Nanobody substitutions against an Allisonella ArsR/SmtB metalloregulator

Target, an ArsR/SmtB family transcription factor (possibly one domain): MDAIVFALLCKALSDSNRVKIVELLVNGEMCGCKLLDNLQITQPTLSHHMKILSECGLVKSRRVWKNIYYSLNCETLTAFQNYVEHLKCGPSCMALAEGDLC

Starting nanobody, numbered sequentially along the chain: EVQLQASGGGLVQAGGSLRLSCAASGSSFYILSMAWYRQSPGKERELVAKSFGKSTKYADSVKGRFTISNDAAKNTVDLQMNSLKPEDTAVYYCNARALRVREDTLRLLEVWGQGTQVTVSS

Predicted starting complex, target first:
């Protein structure tokens, strides 16, 4: 993953409702109606957020009759987590943080 | 455009080995996952092995016999197939899921390679 892809995923997560949607989906798939019950937003606003999250690949959807079910995309999340894992203090910076400013 | 090129199929006797290779090419993309699927006549296409991040997944029927490996620098995935059985006879397809960067947007893509025949004789 390069910095451009990472920045665009960060932009998709730069809204507190979209962060909360991701958090709600951590434990499994949810329908749109259940997501609305946990959010203080309208149906059109939810649809807007889900479009953003789905297009960047953070969220997946499937239709069952009239209902849409959403889940996290583990492939995209794993890539994001791996990039963040490398944004950590190296040995040099850790040594400074113990006795010096980092 | 992302394109997948698969190679390495062929005819082998039962108990033998084959190695399949798949390379992704194109511009402005990041590979999320690469996988191998197979399809026998009259059956649905099934997942054989998948690689994403540090994780791998295998079909139960191939565990312990097949090994998937990737090279992120080359955008390649290989499938080492050992202890082959006649039941492994199928067309094998490479699959990739990728993020395409275009302007200031991401788009999730799924791409399939051309099939390669694997035939295991008894």
């Amino acid at each position: 993953m390069d910095a451009i892809v990472f920045a665009l995923l960060c932009k998709a997560l730069s809204d507190s409702n979209r962060v909360k949607i991701v958090e709600l989906l951590v434990n499994g798939e949810m329908c749109g109606c259940k997501l609305l019950d946990n959010l203080q937003i309208t149906q059109p606003t939810l649809s807007h957020h889900m479009k953003i999250l789905s297009e960047c690949g953070l969220v997946k959807s499937r239709r069952v009759w009239k209902n849409i079910y959403y889940s996290l995309n583990c492939e995209t999340l794993t890539a994001f987590q791996n990039y963040v894992e490398h944004l950590k203090c190296g040995p040099s910076c850790m040594a400074l943080a113990e006795g010096d400013l980092c | 455009e992302v394109q997948l090129q698969a190679s390495g199929g062929g005819l082998v006797q039962a108990g033998g080995s084959l190695r399949l290779s798949c390379a992704a090419s194109g511009s402005s993309f990041y590979i999320l996952s690469m996988a191998w699927y197979r399809q026998s006549p009259g059956k649905e296409r099934e997942l054989v092995a998948k690689s994403f991040g540090k994780s791998t997944k295998y079909a139960d029927s191939v565990k312990g016999r097949f090994t998937i490996s990737n090279d992120a620098a080359k955008n390649t995935v290989d499938l080492q197939m050992n202890s082959l059985k006649p039941e492994d006879t199928a067309v094998y397809y490479c699959n990739a899921r990728a993020l395409r960067v275009r302007e200031d947007t991401l788009r999730l893509l799924e791409v399939w390679g051309q099939g390669t025949q694997v035939t295991v004789s008894s």

The site had a hydrophobic patch, target V5, L8, L9 and C56, covered by L106 of the nanobody's CDR3, with L108 nearby against target G57. Alongside lay a helix bearing target E75, which made a salt bridge with K50 (CDR2) and a hydrogen bond with S33 (CDR1). Nanobody Y30, L32 and F52 also packed along this helix. All structures and outcomes here were computed, not measured in an assay.

1. L106F with L108R scored below the parent sequence, the best design so far. Both CDR3 leucines had rested on the target, and the variant could not be placed reliably. An aromatic ring may have crowded the patch, or arginine may have suited target G57 poorly.

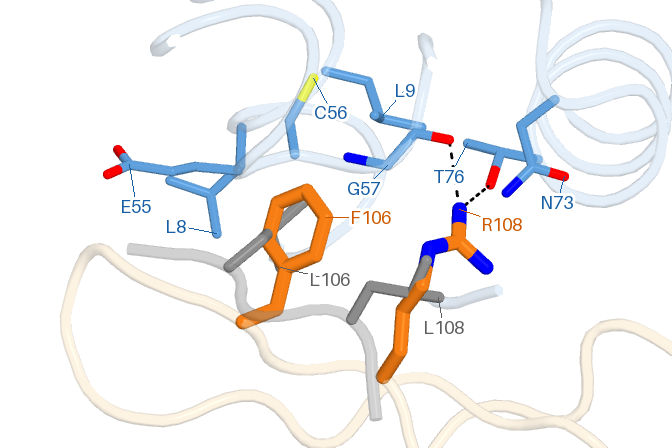
L106F and L108R near target L8, L9, C56 and G57, with old side chains gray, new ones orange and target residues blue. Each close-up shows one of several predicted models, with close polar atoms joined by dashes; the description keeps to bonds found in a majority of the models.

2. L32T with L106H was predicted to weaken binding, and its pose was uncertain. L32 had lain against target E75 and T76, and L106 on the patch. Making both more polar probably cost hydrophobic contact.

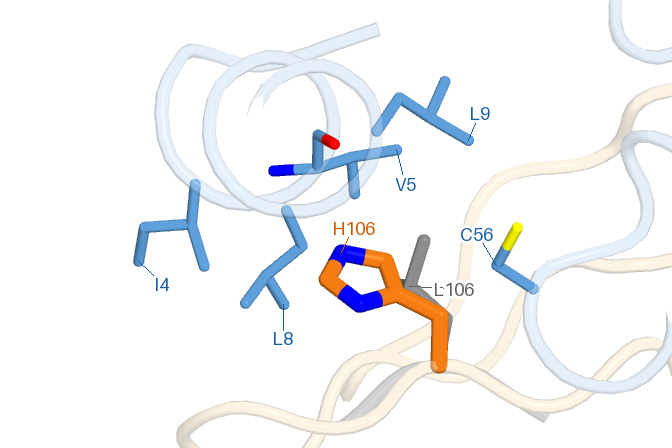
L106H, laid onto the earlier design's pose, beside target V5, L8, L9 and C56.

3. V101S, D104L and L106M, all in CDR3, together scored below the parent sequence. V101 had grazed target I4, V5 and L8, and D104 had grazed L8. Methionine kept position 106 hydrophobic, but without a dependable pose the cause stayed unclear.

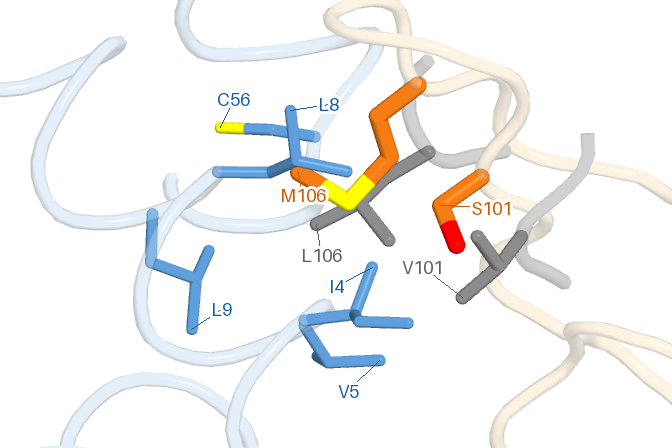
L106M and V101S beside target I4, V5, L8, L9 and C56.

4. Weaker binding was predicted for L99F, T105M and L108V. L99 had brushed target V5, C56 and T76, and T105 had brushed L8. Enlarging both while shortening the side chain over target G57 may have upset the loop's fit, though no clear pose emerged.

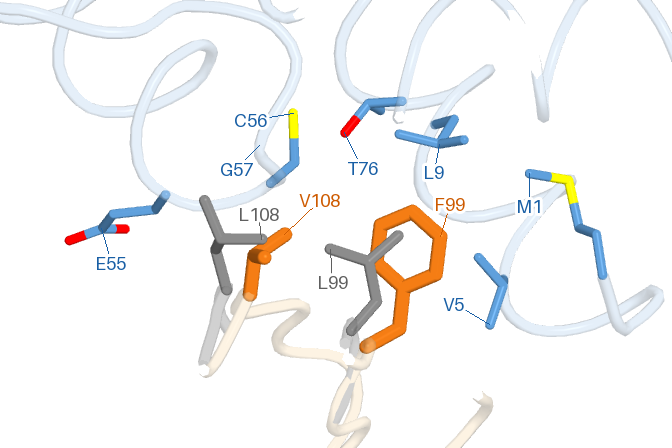
L99F and L108V near target V5, C56, G57 and T76.

5. The combination of L32M, R97E and L106F scored below the parent sequence. It replaced the leucines on the helix and the patch and reversed a CDR3 charge at the fringe of target E75. The unsettled pose left the blame unassigned.

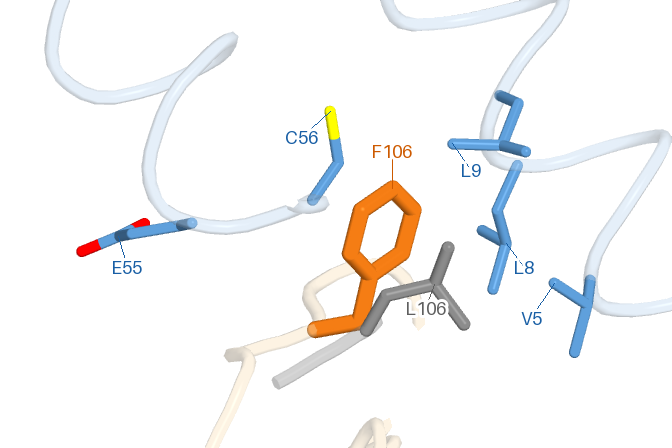
L106F beside target V5, L8, L9 and C56.

6. R97E with L108Y scored above the parent sequence, and both were kept. Where R97 had only skimmed target E75, E97 formed a salt bridge with target K60, although it sat near E75's like charge. Y108 still covered target G57 and added a backbone-to-backbone hydrogen bond with target E55. These gains apparently outweighed losing the S33 hydrogen bond and F52's contact with target C74, but neither substitution was tested alone.

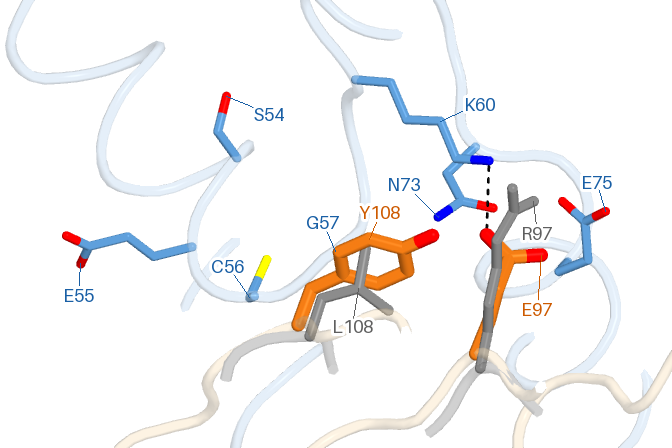
L108Y and R97E with target E55, G57, K60 and E75.

7. F52W was predicted to strengthen binding and was carried forward. Like phenylalanine, this CDR2 tryptophan lay against target E75 and T78, but it also hydrogen-bonded to T78. The indole offers a broad face and an NH donor, which plausibly suited this partly polar helix.

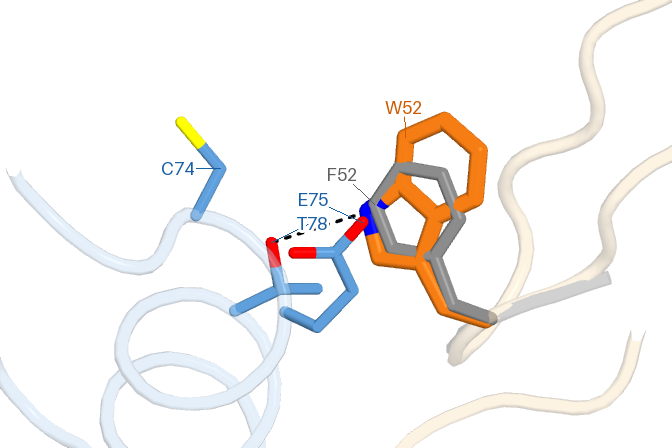
F52W against target C74, E75 and T78.

8. Y30K, S33R and K50R scored far below the parent sequence, with no trustworthy pose. Y30 had packed on target M1 and A79 and hydrogen-bonded to the M1 backbone, while S33 and K50 had met target E75. Losing the ring, or crowding two arginines around that glutamate, could explain the drop.

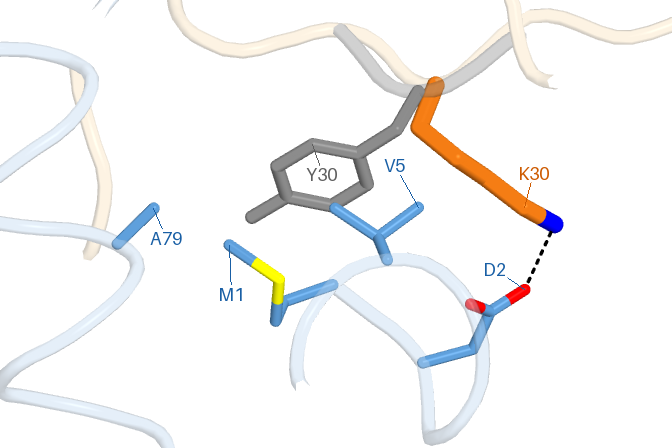
Y30K near target M1, V5 and A79.

9. Stronger binding was predicted for I31V, K57E and T105H, and all three joined the parent sequence. Nanobody positions 31 (CDR1) and 57 (CDR2) had no lasting target contact before or after, and H105 merely brushed target L8, as threonine had. The contacts did not explain the gain.

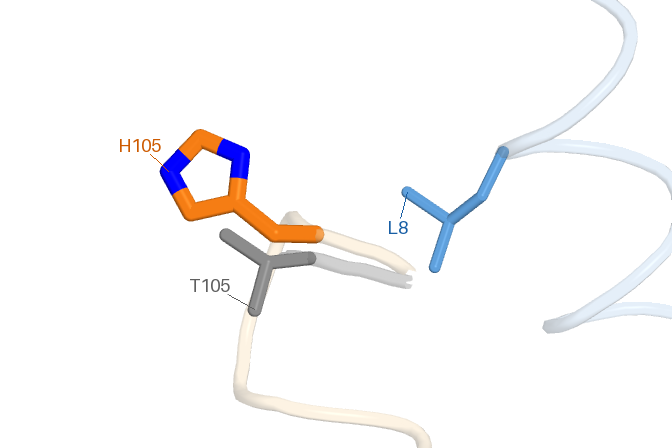
T105H beside target L8.

10. L32P with L106P scored far below the parent sequence and could not be positioned with confidence. The leucines' packing on the helix and the patch would be hard for proline to reproduce, and its constrained backbone may have distorted CDR1 or CDR3.

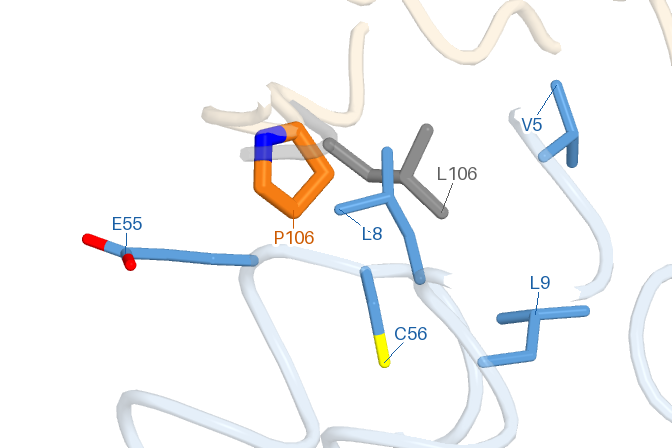
L106P beside target V5, L8, L9 and C56.

11. G53D with R100A scored about level with the parent sequence and was not adopted. Glycine had made no steady contact, whereas D53 in CDR2 packed on target T78 and hydrogen-bonded to target N82. Nanobody D104 gained a backbone hydrogen bond to target K11, but W52 lost its packing on T78. Position 100 stayed clear of the target.

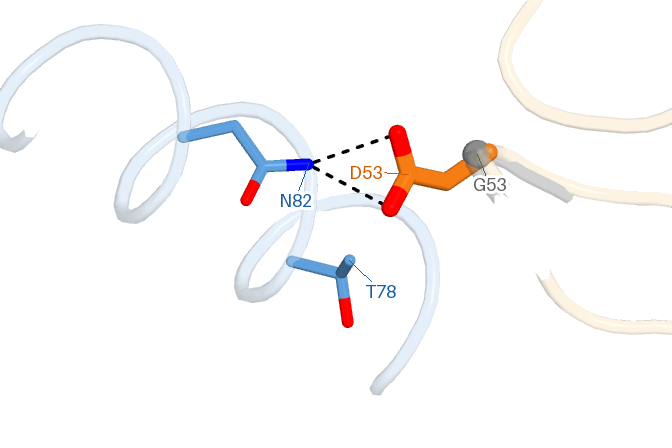
G53D with target T78 and N82.

12. G53D alone left predicted binding essentially unchanged and was also set aside. The same contacts were gained and lost, suggesting that D53's gains were offset by W52's loss at target T78, and that R100A had mattered little.

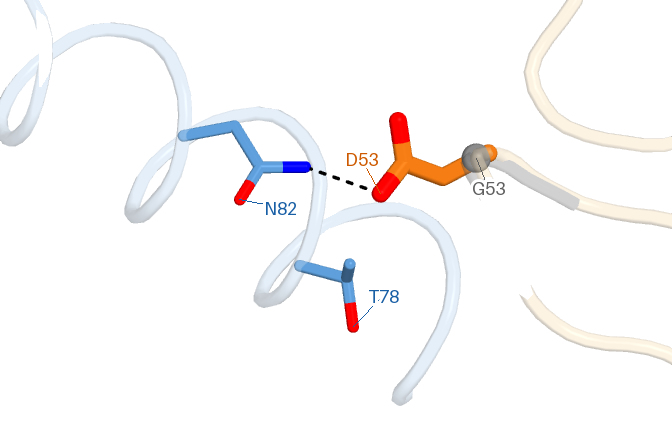
G53D beside target T78 and N82.

13. G53D, A98V and R100A together scored above the parent sequence and were retained. The bonds to target N82 and K11 returned, but now W52 kept its packing on target T78 and reached C74 too. K50 lost its packing on target E75 while keeping the salt bridge. Only A98V distinguished this from variant 11. Having no steady target contact, the CDR3 valine presumably helped indirectly, perhaps by adjusting how the loops sat.

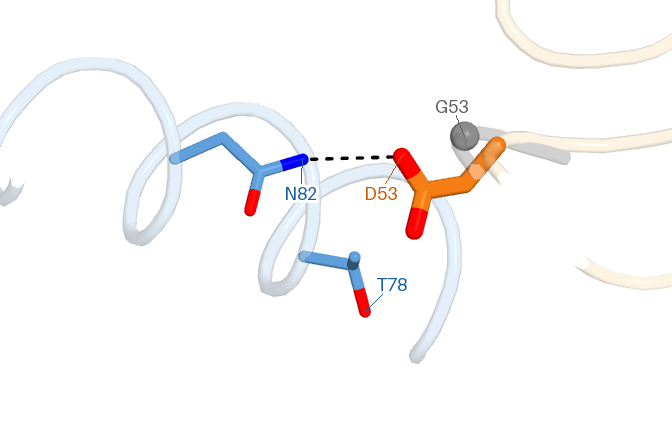
G53D next to target T78 and N82.

14. K50N was predicted to weaken binding. Lysine's salt bridge with target E75 gave way to a glancing contact from the shorter, neutral asparagine. W52 also lost its packing on target C74 and T78, and Y108 on target K60, so the charge pair probably steadied the wider interface.

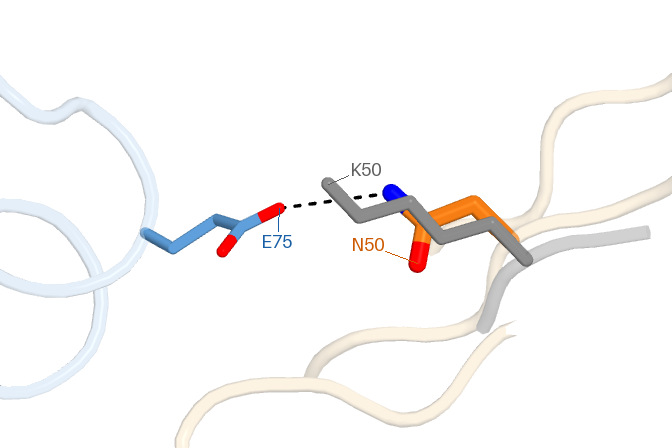
K50N facing target E75.

15. S33H, L106V and R107L scored below the parent sequence. H33 hydrogen-bonded to and packed on target E75, which serine had only grazed, and L107 brushed target E55 as arginine had. The shorter V106 retained target L8, L9 and C56 but lost V5, which nanobody L99 now packed against. W52 lost its packing on target C74 and T78, as did D53 on T78. These losses probably outweighed the gains.

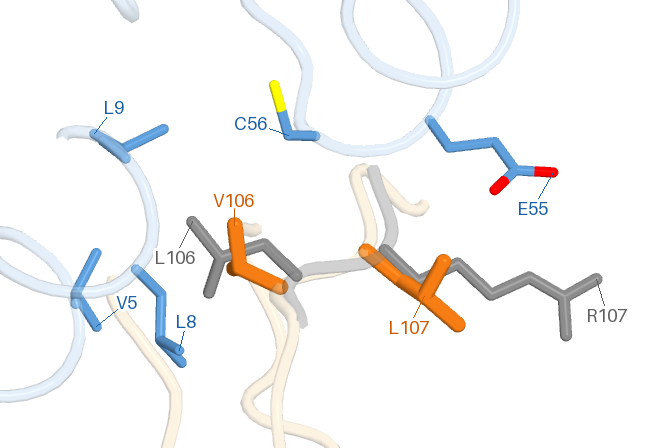
L106V and R107L near target V5, L8, L9, E55 and C56.

16. E97N with E103G was predicted to strengthen binding, and both were kept. N97 gave up the salt bridge with target K60 but replaced the like-charge approach to target E75 with a hydrogen bond, plausibly a favorable trade. Nanobody Y30 lost contact with target V5. Position 103 had no steady contact either way, though a contribution from glycine could not be excluded.

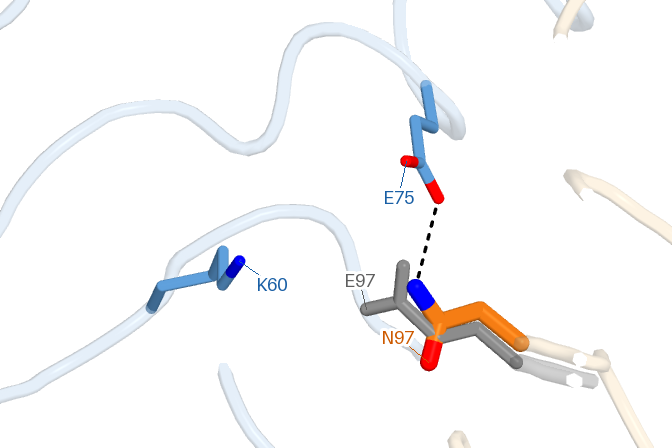
E97N with target K60 and E75.

Variant 16 was the best overall, scoring far above the starting nanobody with a confidently predicted interface. It carried I31V, F52W, G53D, K57E, R97N, A98V, R100A, E103G, T105H and L108Y.

Final sequence: EVQLQASGGGLVQAGGSLRLSCAASGSSFYVLSMAWYRQSPGKERELVAKSWDKSTEYADSVKGRFTISNDAAKNTVDLQMNSLKPEDTAVYYCNANVLAVRGDHLRYLEVWGQGTQVTVSS

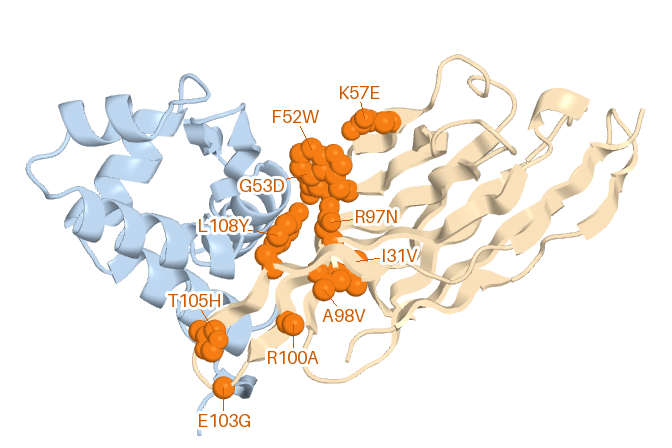
The final complex, with the target pale blue, the nanobody pale orange and side chains that differ from the start as orange spheres.

The predictions favored a binder that covered the hydrophobic patch and gave target E75 complementary partners. At nanobody position 106 they favored leucine over target V5, L8, L9 and C56, and at 32 leucine against target E75 and T76. Every variant replacing either scored lower, though always with other substitutions present. Around E75, the preferred arrangement was a lysine salt bridge from position 50 and neutral hydrogen-bonding side chains at 33 and 97. Tryptophan at 52 suited target C74, E75 and T78, while aspartate at 53 reached target N82 but accompanied a gain only with V98.

At the edges, the best model placed nanobody Y30 on target M1, V101 on target I4, D104 in a salt bridge with target K11, and Y108 against target E55 and G57. The predictions argued against removing the charge at 50 and, less specifically, against prolines at 32 and 106 or piling bulky basic residues into positions 30, 33 and 50.